User: The target is a FadR family transcriptional regulator from Alphaproteobacteria.

Target sequence: MKLSLDANEDIPVFRQVAQALRKKILTGELQPGQRMPAETALASENGIHRSSVREAIRSLEQQGLLYREEGKRKLFVSTPSTATLSRKLVTPMIMEGITFEEIWETIRALDPVVAEAAAHRRNTANLQALEENLERTRAALGDTDALVRLDIEFHELIALAANNRVIQALRLPISDLFYPSFQAVMISLNAGERLLTAHEKILQAIKWGEADEAREWMIRHLNDFHKGYELASLDIRQPAALQASEA

Starting minibinder: MSEEAKEALDEMRDIVEDVNLPPEDKQTLRELIELFEDFFKENPDASPSIVFLFFAIFAIAIFYLRERQ

Computed backbone of the complex, before any changes:
């Protein structure tokens, strides 16, 4: 297998190898389930050190893009479900201690854009699903676990209402990362009424097609959650916990 | 913005140009990359963890979109 290595002097060879292989996997040139060449063959065919190839492969295994079957001799391109891939891509960040502040900054950049798009593109079925979610949220105000699941669902429904495949996909990894932080705030502050009020404001803006208002109310909701995390005496610079069932 | 963020954005752009997806999906991915770039320009001290998270989001979006063609 020949890799298209760029003569970029600023990037170490092992990162260039990882980038080249990752591109082939993500573009589909390397198909899911395809067997990879041996490390020695990749190294000799491309005139690079085996140690650089090994390091690149190790990185891609940690990212869940490659896996080994029946021991460690045969290497394959992963065929992961989106959920399995999300966990595998997130695991290195958790091992390095990704913080609440880092997760919140990421969501703060993305979720307002999702709400804005939903206000432009939602249909009647989208609005009915969101309204049903609010009714279930109202009924669950004393049930922390239910409120956390209903919040995750609410944001997923907004992403569906954006009626854009890329926007829908970007929500998938966020829920796994956000869940432990949100659960911690809900346990500490009994914040169900505030959650419901924020979701009502966001849905009202989406319902009326008020895209700037939907964006702004989502920003306010996320800022309020950030304050709630601090009020719960939770350190925004401590590692966040991932609570996925297979963690 | 950090060199790690520049590398990640360059890698994402390179992948989008070659991935076999409908033009409208590729355009949305380019807009997502611009959103990420704006974030990193406004937050030059963003940690490597955030860079990896944005790349993870991008990679999952690619897999999701390819799966549903």
């Amino acid at each position: 297998m020949k890799l298209s290595l760029d003569a970029n002097e600023d990037i170490p060879v092992f990162r260039q190898v990882a980038q080249a292989l990752r591109k082939k996997i993500l573009t589909g040139e390397l198909q899911p389930g395809q067997r990879m060449p041996a490390e020695t063959a990749l190294a000799s065919e491309n005139g690079i050190h085996r140690s650089s190839v090994r390091e690149a492969i190790r990185s891609l295994e940690q990212q869940g893009l490659l896996y080994r079957e029946e021991g460690k001799r045969k290497l394959f391109v992963s065929t992961p479900s989106t959920a399995t891939l999300s966990r595998k891509l997130v695991t290195p960040m958790i091992m390095e201690g990704i913080t609440f502040e880092e997760i919140w900054e990421t969501i703060r950049a993305l979720d307002p854009v999702v709400a804005e798009a939903a206000a432009h593109r939602r249909n009647t079925a989208n609005l009915q699903a969101l309204e049903e979610n609010l009714e279930r949220t109202r009924a669950a105000l004393g049930d922390t676990d239910a409120l956390v699941r209903l919040d995750i669902e609410f944001h997923e429904l907004i992403a569906l209402a954006a009626n854009n495949r890329v926007i829908q996909a970007l929500r998938l990894p966020i829920s796994d990362l956000f869940y432990p932080s949100f659960q911690a705030v809900m346990i500490s502050l009994n914040a169900g009424e505030r959650l419901l009020t924020a979701h009502e404001k966001i849905l009202q803006a989406i319902k009326w097609g008020e895209a700037d208002e939907a964006r702004e109310w989502m920003i306010r909701h996320l800022n309020d959650f950030h304050k709630g995390y601090e009020l719960a005496s939770l350190d925004i610079r401590q590692p966040a916990a991932l609570q996925a069932s297979e963690a | 913005m950090s060199e790690e963020a520049k590398e990640a954005l360059d890698e994402m752009r390179d992948i989008v140009e070659d991935v076999n997806l409908p033009p409208e999906d590729k355009q949305t991915l380019r807009e997502l990359i611009e959103l990420f770039e704006d974030f990193f320009k406004e937050n030059p001290d963003a940690s490597p963890s955030i860079v990896f998270l944005f790349f993870a989001i991008f990679a999952i979006a690619i897999f999701y979109l390819r799966e549903r063609q």

Advisor: All structures and binding effects discussed here are computed predictions, not measurements.

User: Binder Ser47, in a loop, hydrogen-bonds to target Glu102, and Ile60, in helix 3, rests against target Leu85, Ser86, Leu89 and Pro173. True or false: S47K/I60L would cost some binding.

Advisor: False; predicted binding is retained, and the starting design remains the reference, the best so far, on which each new design is built. Lys47 forms a salt bridge with target Glu102, and Leu60 keeps the same neighbors, so both probably fill the old roles.

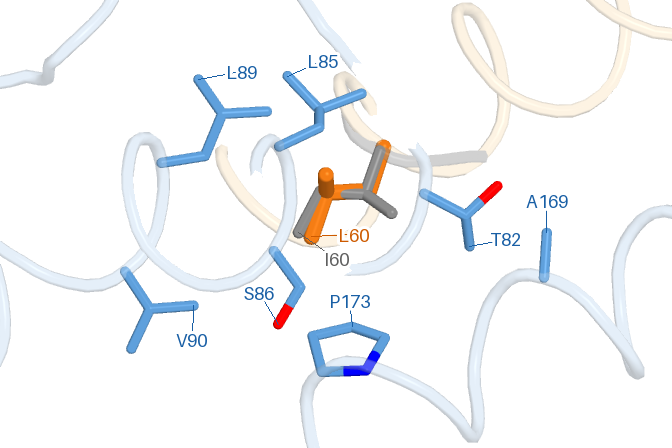
I60L, with the old side chain gray, the new one orange, and target residues including Leu85, Leu89 and Pro173 blue. The close-ups each come from a single predicted structure, whose polar contacts are dashed; the description keeps to bonds found in a majority of the models.

User: Binder Glu11, in helix 1, touches target Gln19 and pairs with Arg22. Binder Leu65, in helix 3, contacts target Arg165 and Val166, with a backbone hydrogen bond to the arginine. How does E11Y/L65Y compare with the reference?

Advisor: It falls short in predicted affinity. Tyr11 hydrogen-bonds to target Arg22 and the Gln19 backbone, but Tyr65 only grazes target Asn164 and Val166. The salt bridges from binder positions 11 and 25 disappear. Either edit could be responsible.

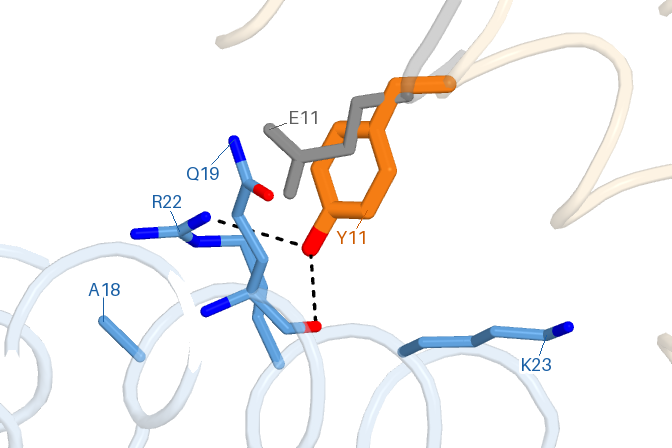
E11Y beside target Gln19, Arg22 and Lys23.

User: Binder Phe54, in helix 3, lies against target Thr106. Does F54S cost us anything?

Advisor: Yes, predicted binding drops. Ser54 has no stable contact with the target, and is probably too small and polar to replace the ring's packing.

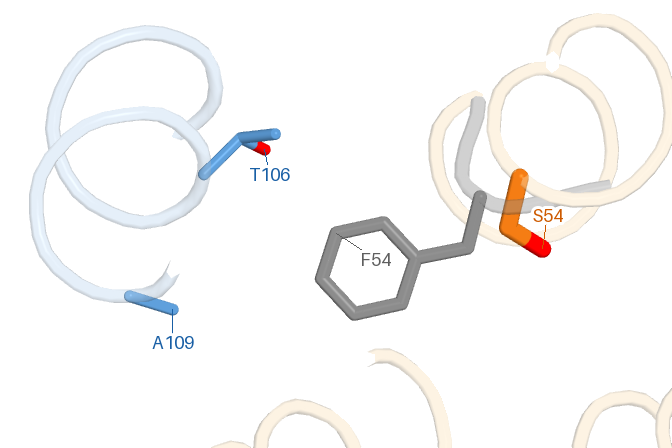
F54S with target Thr106 and Ala109.

User: Binder Val19, in the loop after helix 1, touches target Thr27. True or false: V19G would weaken binding.

Advisor: True, weaker binding is predicted. Gly19 hardly reaches target Thr27, and binder Arg66 loses its hydrogen bond to the backbone of target Ile25. Glycine removes a nonpolar side chain and may also loosen the loop.

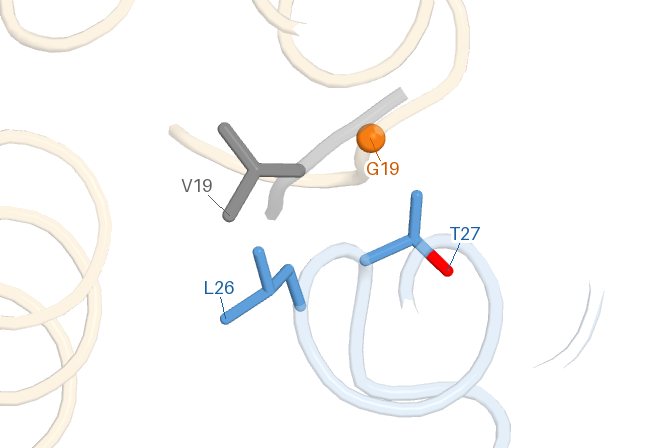
V19G near target Leu26 and Thr27.

User: In helix 3, binder Ser49 touches target Ile98, while Ile60 sits on the patch around target Leu85 and Leu89. How does S49A/I60Q compare in affinity?

Advisor: It is predicted to match the reference closely. Ala49 still touches target Ile98, and Gln60 meets target Leu85 and Ala169. Glutamine's methylene groups may supply enough packing despite its polar tip.

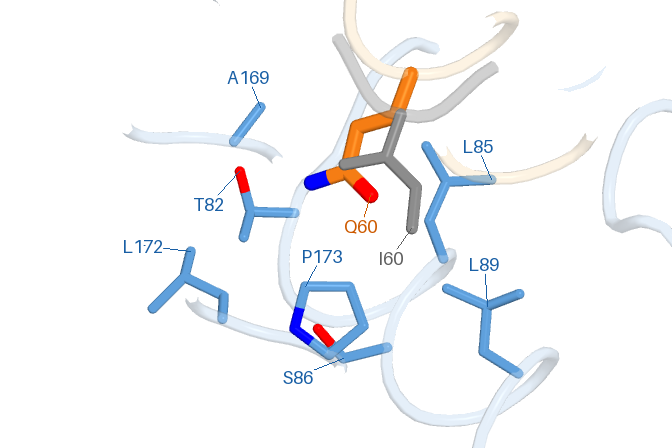
I60Q among target Leu85, Leu89, Ala169 and Pro173.

User: Binder Glu7, in helix 1, touches target Ile11 and forms a salt bridge with Arg15. Binder Ile50, in helix 3, contacts target Glu102. Does E7S/I50F cost any binding?

Advisor: Yes, modelled binding declines. Ser7 only brushes target Gln19, while Phe50 stays against target Glu102. The missing salt bridge is a plausible cause, though the edits are not separated.

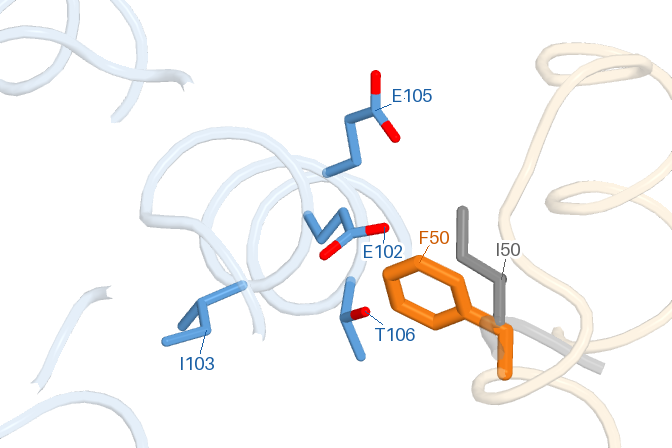
I50F with target Glu102, Glu105 and Thr106.

User: Binder Leu65 leans on target Arg165 and Val166. True or false: L65E would cost some binding.

Advisor: True, computed binding falls. The binder shifts, Glu65 finds no lasting contact, and binder Asp25 loses its salt bridge to target Arg165. Even with an arginine nearby, a negative charge apparently cannot replace leucine's nonpolar fit.

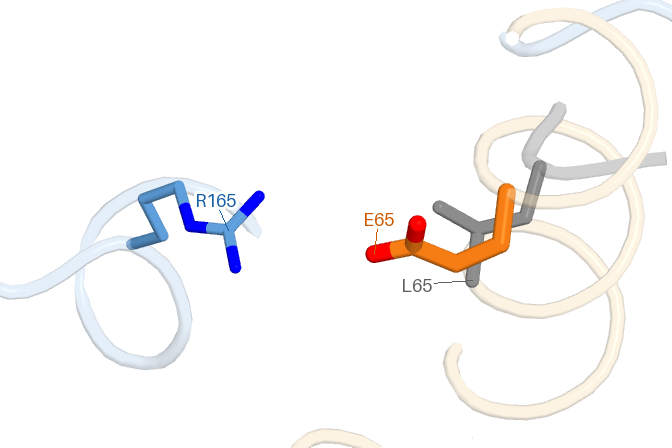
L65E near target Arg165, with the old binder overlaid on the new pose.

User: Binder Glu11 pairs with target Arg22, and the binder's loop residue Asn20 grazes target Thr27. Where does E11M/N20D stand against the reference?

Advisor: Far below it in predicted binding. No reliable bound arrangement emerges, so there are no new contacts to interpret. Losing a polar partner for target Arg22 may matter, but so may the charge added at binder position 20.

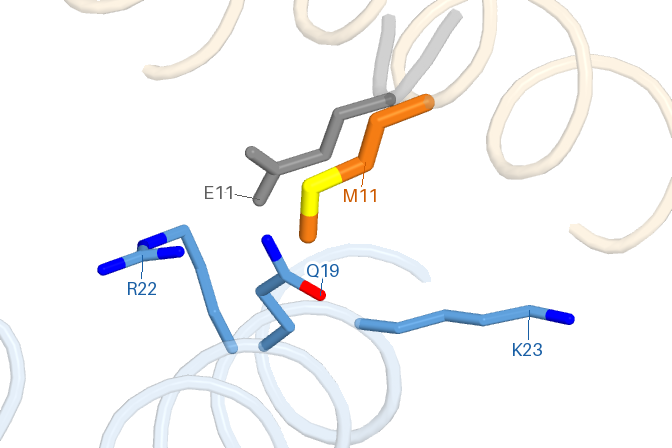
E11M beside target Gln19, Arg22 and Lys23.

User: Does E11R alone, replacing that same glutamate next to target Gln19 and Arg22, cost us anything?

Advisor: Yes, a large loss of binding is predicted, and the binder again cannot be placed with confidence. The likely reason is repulsion, as a positive side chain would now face target Arg22.

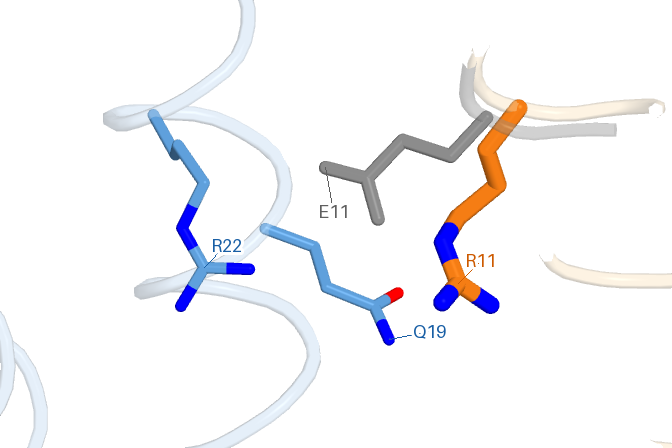
E11R with target Gln19 and Arg22.

User: Binder Glu7 forms a salt bridge with target Arg15, as Asp25 in helix 2 does with target Arg165. True or false: E7A/D25N would weaken binding.

Advisor: True, binding is expected to weaken. Ala7 makes no persistent contact, and Asn25 scarcely meets target Arg165. Removing the charge pairs probably explains this, though each edit's share is unknown.

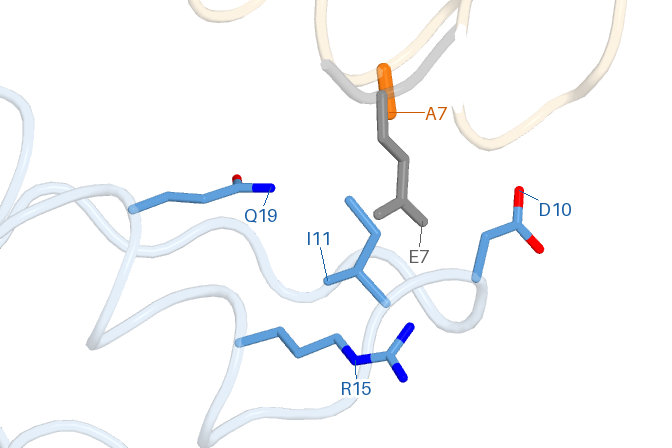
E7A near target Ile11, Arg15 and Gln19.

User: Binder Thr28, in helix 2, hydrogen-bonds to target Asn164 and touches Val166. Binder Phe52, in helix 3, rests on target Met93. How does T28Q/F52L compare?

Advisor: It far outperforms the reference in predicted binding and takes its place. Gln28 touches target Val166, while Leu52 has no consistent contact, which does little to explain the gain. Elsewhere, binder Leu35 and Phe36 reach target Leu170, and binder Phe39 reaches target Thr106, although some contacts go, including binder Asp25's salt bridge. Helix 2 may sit better, but neither edit can be credited alone.

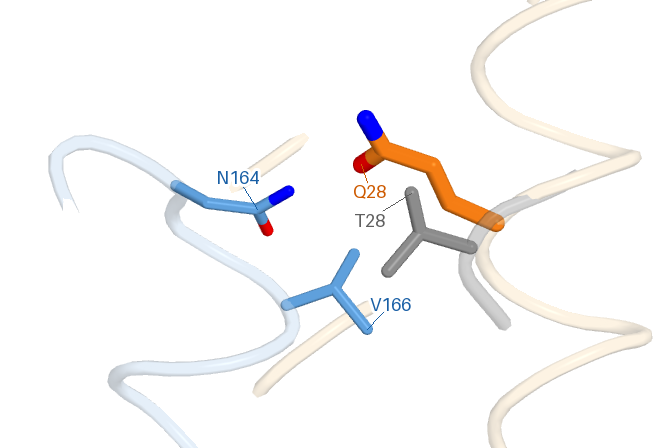
T28Q with target Asn164 and Val166.

User: In this reference, binder Gln28 touches target Val166, and binder Ile60 meets target Thr82, Leu85 and Ala169. Does Q28S/I60A cost any binding?

Advisor: Yes, predicted binding decreases. Ser28 still touches target Val166, but Ala60 hardly reaches its neighbors, and helix 2's new contacts with target Leu170 and Thr106 vanish. The shorter side chains may fail to support that arrangement.

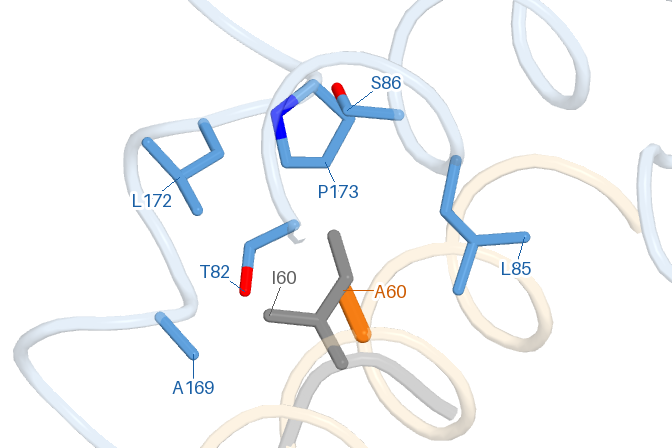
I60A among target Thr82, Leu85 and Ala169.

User: Binder Asn43, in the loop after helix 2, only brushes target Glu105. True or false: N43Y would cost some binding.

Advisor: False; it gains predicted binding and becomes the reference. Tyr43 lies against target Glu105, probably because its larger ring spans a gap that asparagine leaves open.

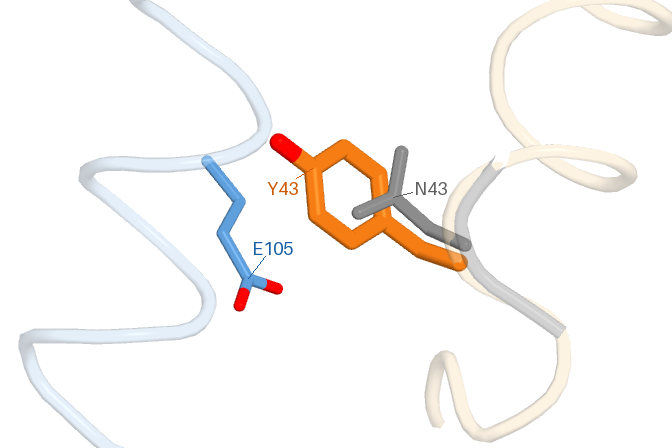
N43Y beside target Glu105.

User: Binder Glu4, in helix 1, makes marginal contact with target Arg15. How does E4M compare in affinity?

Advisor: The two are about level in predicted affinity, so the reference keeps Glu4. Met4 does not settle against the target, and there seems to be little contact here to lose.

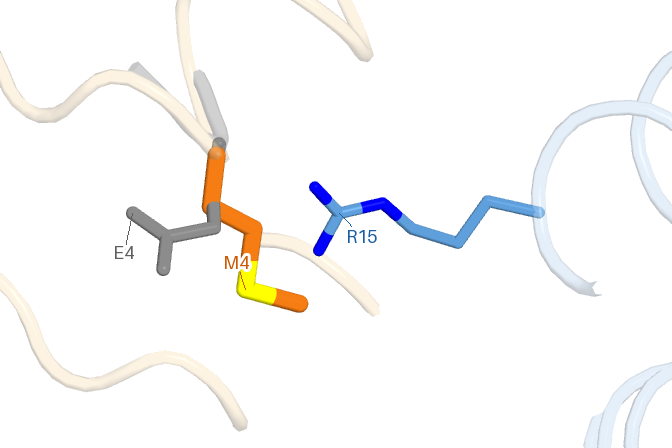
E4M near target Arg15.

User: Binder Ala61, in helix 3, sits against target Val166. Does A61W cost us anything?

Advisor: Yes, predicted binding drops sharply. Trp61 meets target Asn164 instead. Binder Gln28 loses its contact with target Val166 and the hydrogen bond it makes to Asn164 in the current reference, while binder Leu32 leaves target Leu170. The bulky ring probably wedges a tight junction apart.

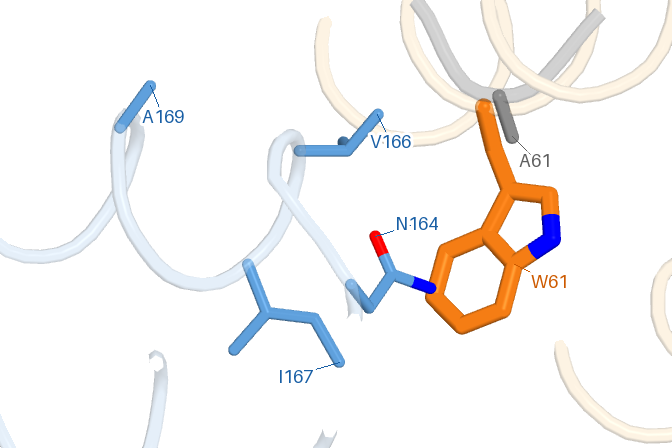
A61W with target Asn164, Val166 and Ala169.

User: Binder Glu11 still pairs with target Arg22, and Phe63, in helix 3, nestles among target Ile25, Leu26, Thr79 and Pro80. True or false: E11D/F63Y would weaken binding.

Advisor: True, modelled binding is weaker. Asp11 keeps the salt bridge, while Tyr63 retains only target Leu26 and Pro80. Its hydroxyl may suit this largely nonpolar pocket poorly, though aspartate's shorter reach could also contribute.

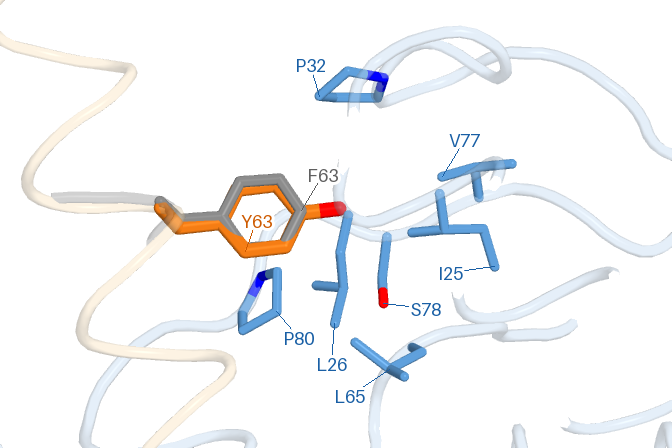
F63Y among target Ile25, Leu26, Pro32 and Pro80.

User: Binder Glu11 and Phe55, the latter in helix 3, both contact target Arg22. How does E11H/F55L compare with the reference?

Advisor: It comes out ahead in predicted binding, and both edits are carried forward. His11 touches target Gln19 and hydrogen-bonds to Arg22. Leu55 stays against that arginine, now joined by binder Ile15. A hydrogen bond with close packing can apparently replace the salt bridge, although the gain cannot be assigned to either edit.

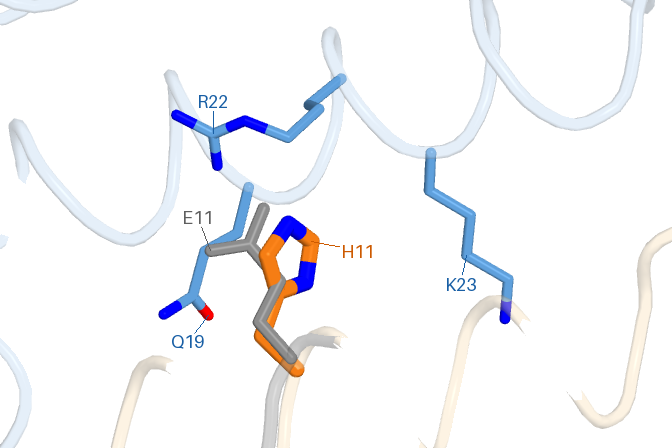
E11H beside target Gln19, Arg22 and Lys23.

User: Binder Ala59, in helix 3, touches target Leu26 and Leu65. Does A59F cost any binding?

Advisor: Yes, the predicted loss is large. Phe59 contacts target Arg22, Leu26 and Leu89, but binder Ile15 leaves target Arg22, and binder Glu4 loses the salt bridge it has with target Arg15 in this reference. The ring probably crowds the interface and disturbs helix 1.

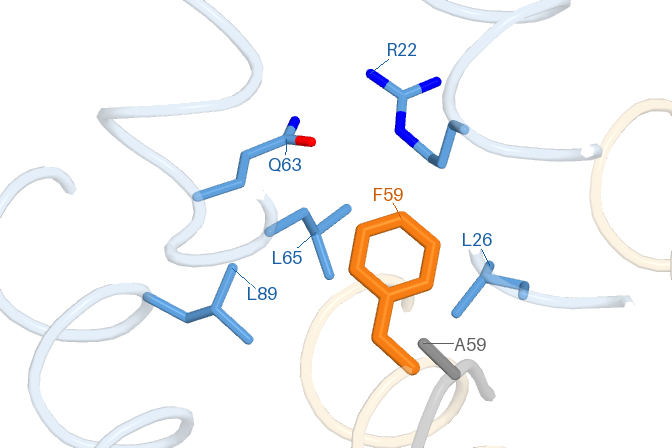
A59F among target Arg22, Leu26, Leu65 and Leu89.

User: Which design is best overall?

Advisor: The one carrying E11H/T28Q/N43Y/F52L/F55L. It is predicted to bind far better than the start, with a confidently modelled interface.

Final sequence: MSEEAKEALDHMRDIVEDVNLPPEDKQQLRELIELFEDFFKEYPDASPSIVLLFLAIFAIAIFYLRERQ

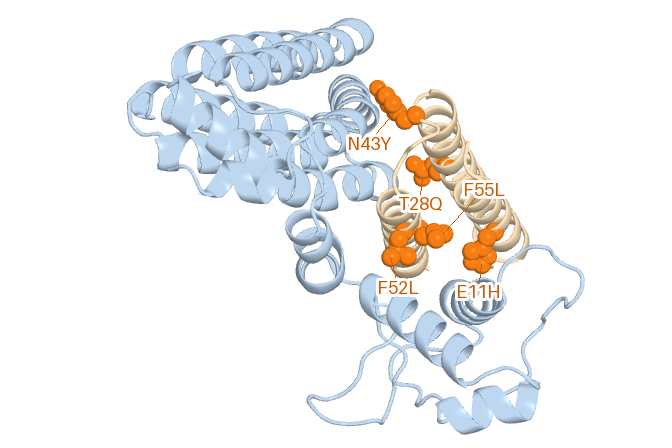
The final complex, with the target pale blue, the binder pale orange and the side chains that differ from the start as orange spheres.

User: What does this target want from a binder?

Advisor: The predictions favor a nonpolar center with polar edges. Binder Leu32, Leu35, Phe36 and Ile57 gather around target Leu170, while binder Ile15, Phe58, Ile62 and Phe63 cover target Leu26. At the edge, binder Glu7, Asp14 and Asp18 complement target Arg15 and Lys23. Most of these roles are inferred from contacts alone.

On the binder, the predictions favor small residues at 59 and 61, aromatic rings at 43 and 54, valine at 19 and leucine at 65. Position 60 appears to tolerate several medium-sized side chains. Gln28 with Leu52, and His11 with Leu55, are supported as pairs, with histidine offering a hydrogen bond to target Arg22.

The binder changes to avoid most, by these predictions, are bulky rings at 59 or 61 and arginine at 11. Serine at 54, glycine at 19 and glutamate at 65 are also disfavored, as are both designs that remove the acid at 7.